# Side-chain replacements in a nanobody against a Verrucomicrobiota TPR protein

Target, a TPR repeat-containing protein from Verrucomicrobiota: MESKMEFYELGNEALAVGELEKARFYYEKSVECDPSYFEGWQALAMAYYKLGEYEKAVNANKKAIELRPNDSMVWTSLSLAYIRMGNKIEAEKASLRARILSWKNKS

Starting binder, a nanobody (VHH): QVQLQESGGGLVQPGGSLRLSCAASGFTSGYFFMSWVRQAPGEGREWVSGIAGRSGAADYADSVKGRFTIARDNVKNTLYLLMDSLKSDDTAVYYCAKFEITDDYDVGKFKESWGQGTQVTVSS

Co-folded model of the target and the binder:
Amino acid sequence: MESKMEFYELGNEALAVGELEKARFYYEKSVECDPSYFEGWQALAMAYYKLGEYEKAVNANKKAIELRPNDSMVWTSLSLAYIRMGNKIEAEKASLRARILSWKNKS
Amino acid sequence: QVQLQESGGGLVQPGGSLRLSCAASGFTSGYFFMSWVRQAPGEGREWVSGIAGRSGAADYADSVKGRFTIARDNVKNTLYLLMDSLKSDDTAVYYCAKFEITDDYDVGKFKESWGQGTQVTVSS
Repeated sequence: MESKMEFYELGNEALAVGELEKARFYYEKSVECDPSYFEGWQALAMAYYKLGEYEKAVNANKKAIELRPNDSMVWTSLSLAYIRMGNKIEAEKASLRARILSWKNKS
Repeated sequence: QVQLQESGGGLVQPGGSLRLSCAASGFTSGYFFMSWVRQAPGEGREWVSGIAGRSGAADYADSVKGRFTIARDNVKNTLYLLMDSLKSDDTAVYYCAKFEITDDYDVGKFKESWGQGTQVTVSS
């Protein structure tokens, strides 16, 4: 198992027992090991969001989008972070993009 | 409770133009976007265009880009679709839809409201 995946799994284990700050720490290690690791960025964005670190959640979601721009779930996650920051313009744009991608994937 | 009513459909010749309207009633306090979605006979629903509720940022399906324009009048609470250079492939029932955004990370769903649809027929 590569170090990025080992840290990601440690993050998942911490998350499963409610240790959210420990989960965030391990997810940070995961993406430090490999900045192209999509699953690491997605999990890190979720951890930042649940901790109320919304600006960091936005940044992590943007990294995941760079890696998989057609994944509707990361656009939804970006929108949710913007909603919590009160950024109505960017939240609605990201939600629209997520919905468009969801329609395309149903075909 | 959001209610949507489309109008402005009809029979038009190829190359013609139509303007669809969608009168919306009801209150939305949160974040939302609206869309036009069409369904040709025997086909699934096809997304046509969407517009962000407050910013007015718009996007279009490739098949209609450059020919259709979506716009929203916030005062009248009315969504429009201006359709130019109509083709037979544009024949469909056109639905107006409103998607209200939730803030529940684990749900990731929209509250959807749909109109009854308006028929557009492009006949040579």

The site lay on the target's helices. Binder CDR1 and CDR2 met the stretch from target Ile83 to Ile100, where hydrophobic side chains mixed with charged Lys88, Glu92, Arg97 and Arg99. CDR3 reached across to target Met46, Tyr49 and Lys50, while the framework covered target Trp103. Numbering is sequential along each chain and follows no antibody scheme.

All structures and outcomes were computed predictions, and none was measured.

Trial 1. The replacements p.Ala52Lys and p.Phe99Val were made together. Binder Ala52 in CDR2 had rested against target Glu92, and Phe99 in CDR3 against target Trp103. Predicted affinity decreased, and the starting design remained the running best. The variant could not be placed reliably on the target. Crowding by lysine or loss of the aromatic contact may have contributed, but the two effects could not be separated.

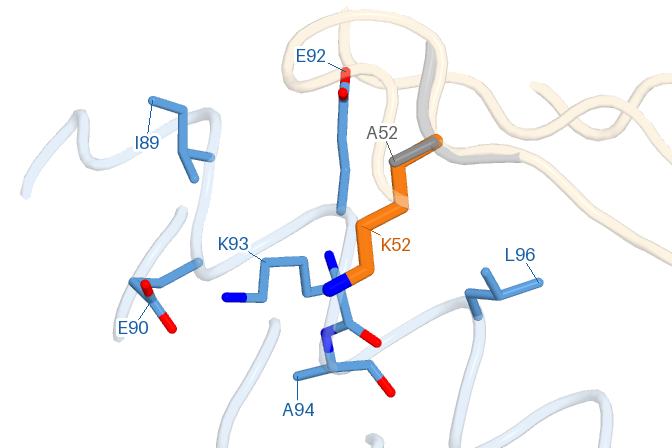
The p.Ala52Lys variant laid onto the earlier pose near target Glu92, Lys93 and Leu96, with the old side chain gray, the new one orange and target residues blue. In every panel, a dashed line is a polar contact in that particular model; a bond that most other predictions lack is treated as absent in the text.

Trial 2. This trial combined p.Tyr31Val in CDR1 with p.Arg54Ser in CDR2. Tyr31 had touched target Ile83, Lys88, Ala91 and Glu92, while Arg54 had formed a salt bridge with target Glu92, close to the like-charged Lys88. Predicted binding was stronger, and both replacements were carried forward. Val31 kept the tyrosine's contacts except Ile83, and Ser54 hydrogen-bonded to Glu92. Elsewhere, binder Trp114 reached target Trp103, and binder Asp59 lost its salt bridge with target Arg97. Reduced bulk or reduced repulsion could have helped, but this trial isolated neither.

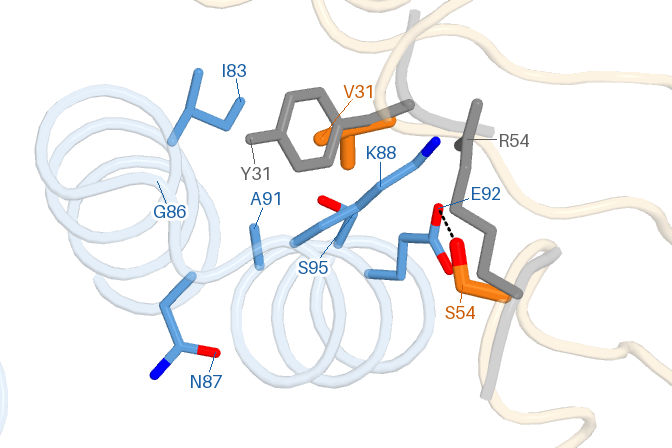
The replacements p.Tyr31Val and p.Arg54Ser beside target Ile83, Lys88, Ala91 and Glu92.

Trial 3. In CDR3, p.Thr102Ala shortened a residue that had only grazed target Leu80. Predicted affinity was essentially unchanged, so the running best kept threonine. Alanine made the same marginal contact, suggesting that the threonine's hydroxyl and methyl groups added little at the interface.

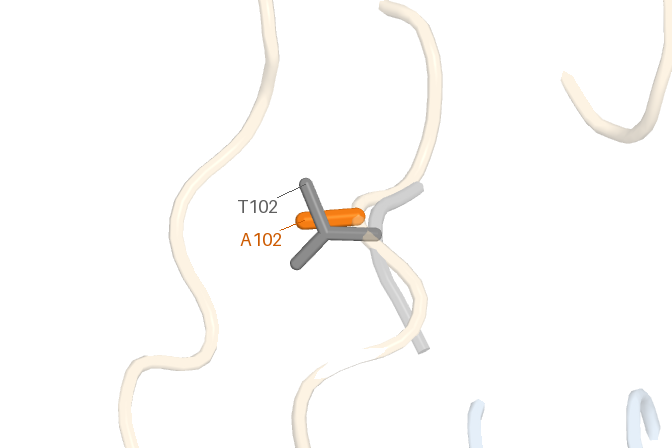
The replacement p.Thr102Ala, with no target residue near enough to draw.

Trial 4. The CDR1 replacement p.Phe33Val removed a ring that had lain against target Ser95, Leu96 and Arg99. Computed binding went up sharply, and the variant became the running best. Valine retained those partners. Binder Ile101 shifted from target Ser95 to Leu80, and binder Phe110 gained target Ala98, although binder Phe32 lost a backbone hydrogen bond to target Glu92. A compact hydrophobic side chain probably let the neighboring CDR3 settle better against the helices.

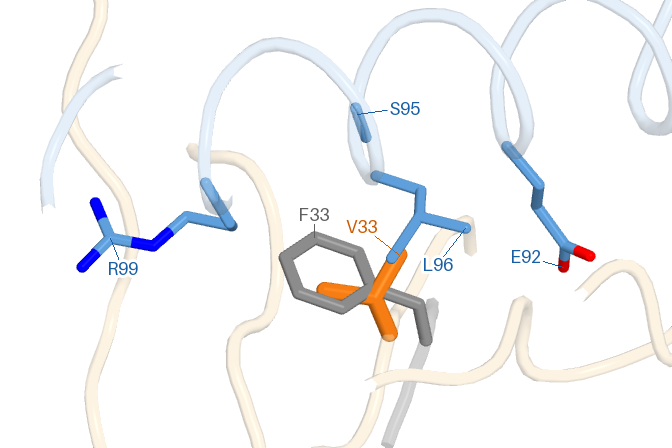
The replacement p.Phe33Val facing target Glu92, Ser95, Leu96 and Arg99.

Trial 5. With p.Ala52Phe, an aromatic ring was added where the CDR2 alanine had touched target Glu92. Predicted affinity was lower, and alanine stayed. Phe52 reached target Lys93 and Leu96 as well as Glu92, but CDR1 contacts changed: binder Ser29 lost its backbone hydrogen bond to target Lys88, and binder Val31 left target Ile83. The ring may have made room for itself at the neighboring loop's expense.

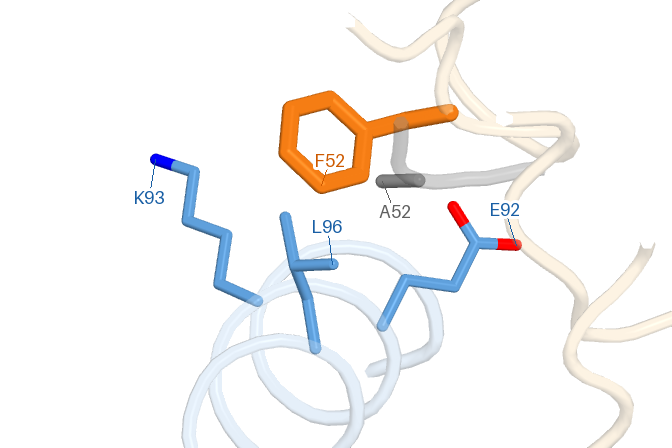
The replacement p.Ala52Phe next to target Glu92, Lys93 and Leu96.

Trial 6. The replacement p.Phe110Asn altered a CDR3 residue that had covered target Ser95, Ala98 and Arg99. Predicted binding was much weaker, and the running best stood. Asparagine held no consistent target contact, and binder Ile101 lost target Leu80. The short, polar amide probably could not replace a ring lying over alanine and the hydrocarbon stem of arginine.

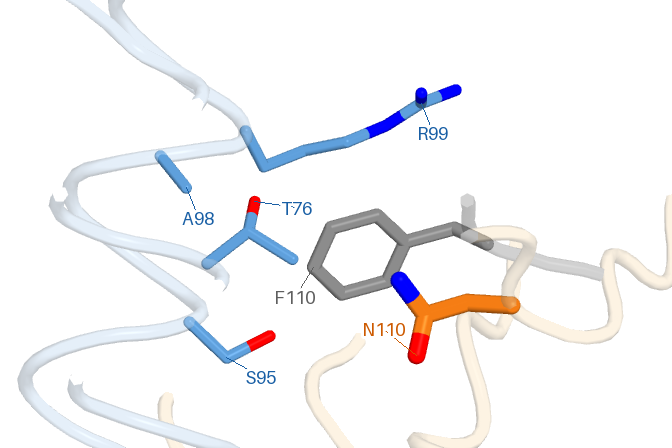
The replacement p.Phe110Asn with target Thr76, Ser95, Ala98 and Arg99.

Trial 7. Here p.Val31Tyr restored the starting CDR1 residue where valine had contacted target Ile83, Ala91 and Glu92. Predicted affinity decreased greatly, so valine was retained. Tyrosine touched target Lys88 in place of Glu92, and the backbone hydrogen bond from binder Ser29 to Lys88 disappeared. This isolated position 31, suggesting that the large ring fitted poorly and that valine had contributed to the gain in trial 2.

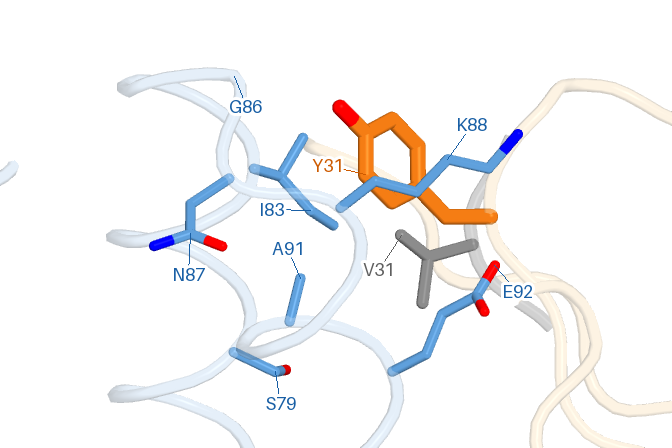
The replacement p.Val31Tyr among target Ile83, Lys88, Ala91 and Glu92.

Trial 8. Two CDR2 replacements, p.Ala52Lys and p.Ser55Asn, were combined. Ala52 had sat against target Glu92, and Ser55 had brushed target Ile89 and Glu92. Computed binding went down steeply, and neither was kept. No dependable arrangement of the complex emerged. Although lysine was not tested alone, the result agreed with trials 1 and 5 in suggesting little room at position 52.

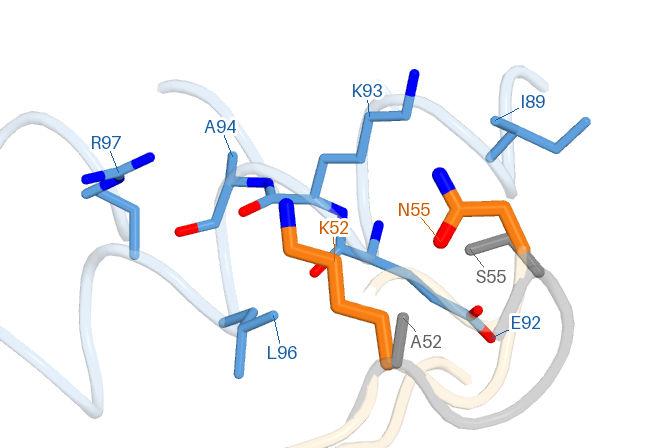
The p.Ala52Lys and p.Ser55Asn variant laid onto the earlier pose near target Ile89, Glu92, Lys93 and Leu96.

Trial 9. In CDR3, p.Ile101Trp replaced a side chain that had contacted target Thr76, Leu80 and Ile83. Predicted affinity was far lower, and isoleucine stayed. Tryptophan kept Ile83 and hydrogen-bonded to target Ser95, but binder Tyr105 lost its packing against target Met46, Tyr49 and Ser77. The bulky indole probably displaced the loop, costing more than the new bond supplied.

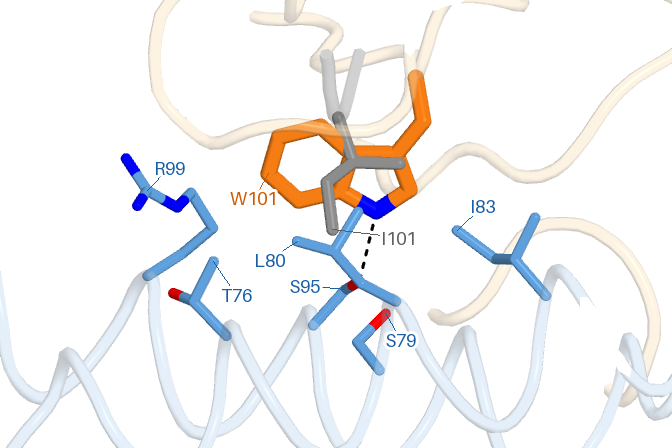
The replacement p.Ile101Trp beside target Thr76, Leu80, Ile83 and Ser95.

Trial 10. The replacement p.Asp59Thr changed a CDR2 residue that had leaned on target Ile100. Predicted binding was far weaker, and aspartate was retained. The variant's position on the target was too uncertain for contacts to explain the result. Negative charge near target Arg97 may have mattered, although the running best lacked the starting design's salt bridge there.

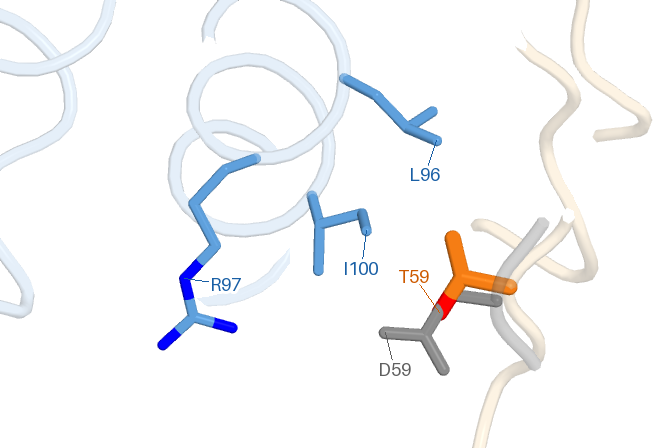
The replacement p.Asp59Thr near target Leu96, Arg97 and Ile100.

Trial 11. With p.Val107Gly, CDR3 gave up a side chain that had made no lasting contact with the target. Computed binding stayed about level, and the running best kept valine. Glycine made no lasting contact either, consistent with a position outside the binding surface.

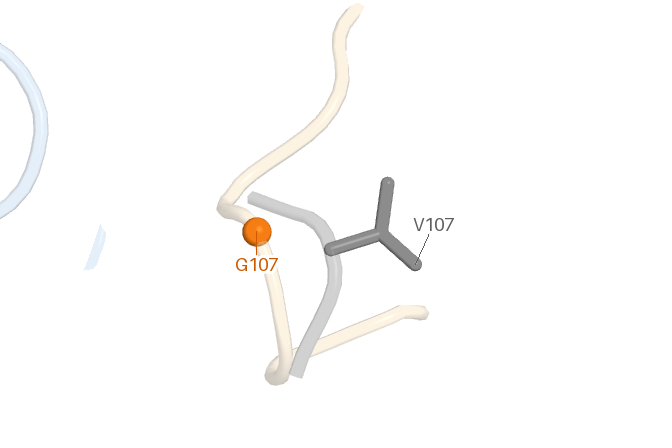
The replacement p.Val107Gly, with no target residue within drawing distance.

Trial 12. The replacement p.Val33Asp put a charge in CDR1 where valine had touched target Ser95, Leu96 and Arg99. Predicted affinity decreased, so valine stayed. Aspartate formed a hydrogen bond with Ser95 and a salt bridge with Arg99, but binder Phe110 lost contact with target Ser95 and Ala98. The polar bonds probably did not repay the cost of stripping water from a carboxylate and disturbing the nearby ring.

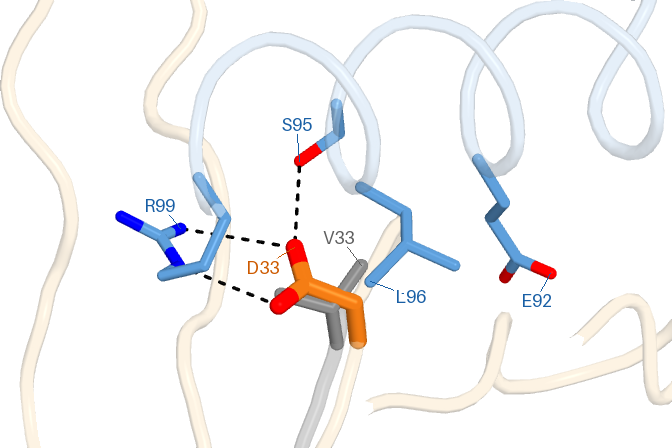
The replacement p.Val33Asp facing target Ser95, Leu96 and Arg99.

Trial 13. This trial paired p.Gly30Met in CDR1 with p.Ala58Leu in CDR2. Gly30 had made only glancing contact with target Lys88 and Glu92, as had Ala58 with target Leu96. Computed binding went down, and the pair was dropped. Met30 formed a backbone hydrogen bond to Lys88 while binder Ser29 lost its own, and Leu58 remained peripheral. Neither larger side chain gained firm packing, and the contacts did not show which was responsible.

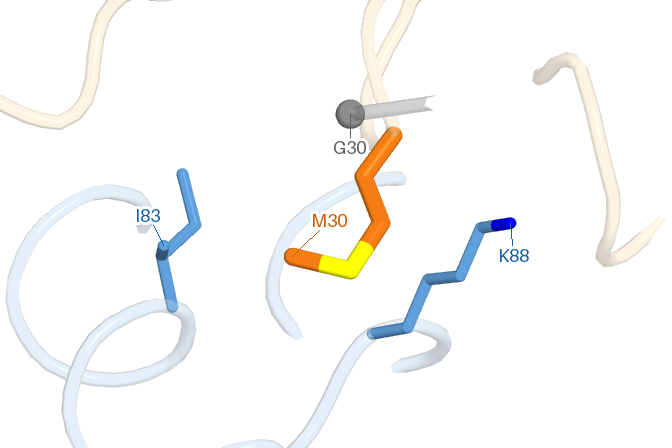
The replacement p.Gly30Met near target Ile83 and Lys88.

Trial 14. The replacements p.Val31Leu and p.Phe110Asp came together. Binder Val31 had contacted target Ile83, Ala91 and Glu92, and binder Phe110 had covered target Ser95, Ala98 and Arg99. Predicted affinity was much lower, leaving the running best in place. Leu31 touched target Lys88 and Glu92 but lost Ile83 and Ala91. Asp110 hydrogen-bonded to Ser95 and formed a salt bridge with Arg99. Losing the ring was a plausible cause, given trial 6, though leucine may also have contributed.

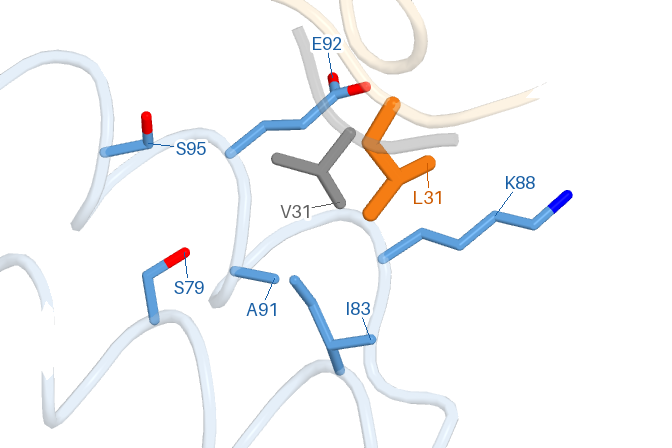
The replacement p.Val31Leu among target Ile83, Lys88, Ala91 and Glu92.

Trial 15. In CDR2, p.Ser54Arg restored the starting residue where serine had hydrogen-bonded to target Glu92. Predicted affinity increased, and this became the running best. Arginine kept the backbone bond, added a salt bridge to Glu92 and lay against target Lys88. Binder Phe32 regained its backbone bond to Glu92, and binder Tyr105 bonded to the backbone of target Met46. These gains apparently outweighed repulsion from Lys88, which also suggested that valine had driven the improvement in trial 2.

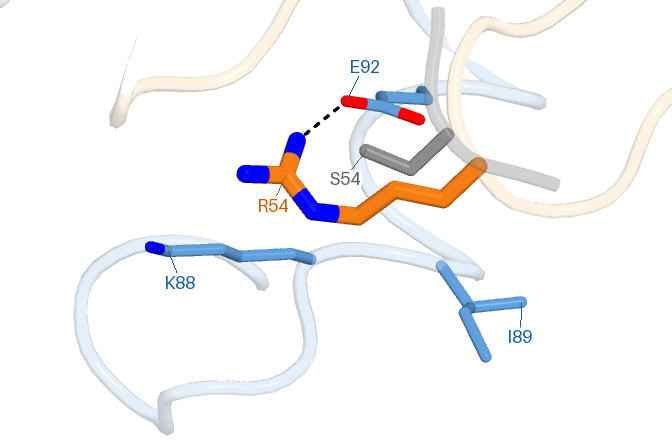
The replacement p.Ser54Arg beside target Lys88, Ile89 and Glu92.

Trial 16. The replacement p.Ile101Leu moved the branch point of a CDR3 side chain that had touched target Leu80. Predicted binding was about the same, and isoleucine was kept. Leucine contacted target Ser79 and Ile83 as well as Leu80. The position seemed to accept either medium-sized aliphatic residue, with no evident benefit from the extra contacts.

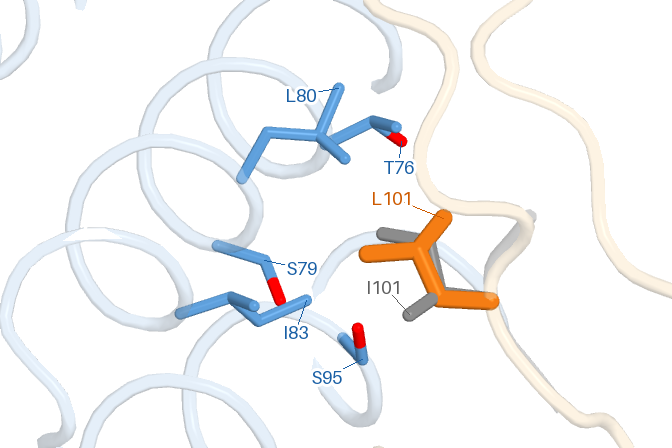
The replacement p.Ile101Leu next to target Ser79, Leu80 and Ile83.

Trial 17. In CDR1, p.Ser29Ala was combined with p.Phe32Tyr. The old residues had made backbone hydrogen bonds to target Lys88 and Glu92, respectively. Predicted binding was weaker, and neither replacement was kept. Both bonds survived, but binder Tyr105 lost its bond to the backbone of target Met46. The local contacts did not explain the decrease, and neither replacement could be singled out.

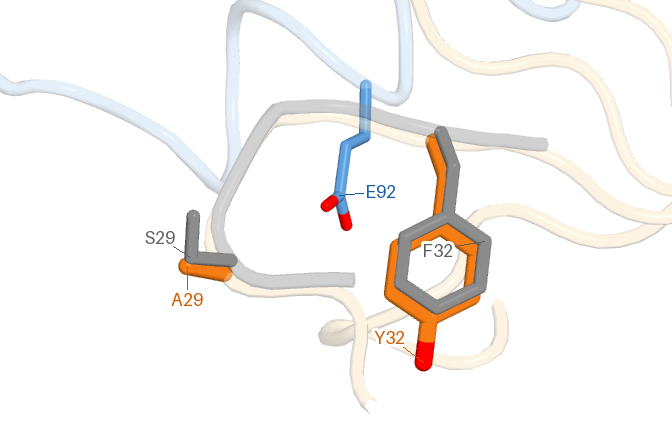
The replacements p.Ser29Ala and p.Phe32Tyr with target Glu92.

The best design overall came from trial 15 and differed from the start only by p.Tyr31Val and p.Phe33Val. Its predicted affinity was far higher than the starting design's, and its interface was modelled with confidence.

Final binder: QVQLQESGGGLVQPGGSLRLSCAASGFTSGVFVMSWVRQAPGEGREWVSGIAGRSGAADYADSVKGRFTIARDNVKNTLYLLMDSLKSDDTAVYYCAKFEITDDYDVGKFKESWGQGTQVTVSS

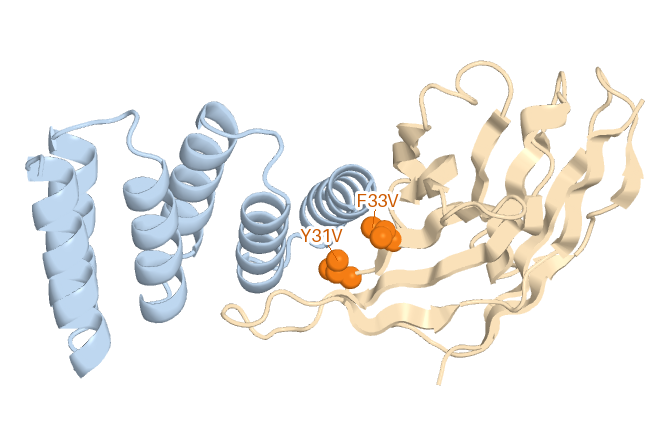
The whole final complex, with the target pale blue, the binder pale orange and the side chains changed by p.Tyr31Val and p.Phe33Val as orange spheres.

Against this target, the predictions favored compact hydrophobic side chains in CDR1: Val31 against target Ile83 and Ala91, and Val33 against target Ser95 and Leu96. Around target Glu92, they favored a small residue at binder position 52 and a salt-bridging arginine at 54. Binder Asp59, paired with target Arg97 in the final complex, was strongly preferred to threonine. In CDR3, they favored isoleucine or leucine at 101 beside target Leu80, and phenylalanine at 110 over target Ser95 and Arg99.

Other parts of the modelled interface were never varied. Binder Tyr105 lay among target Met46, Tyr49, Ser77 and Leu80, binder Asp103 and Asp106 paired with target Arg84 and Lys50, and framework residues surrounded target Trp103. The predictions argued against large rings at binder positions 31, 33, 52 and 101, and against trading hydrophobic packing at 33 or 110 for polar groups, even when those groups formed new hydrogen bonds or salt bridges.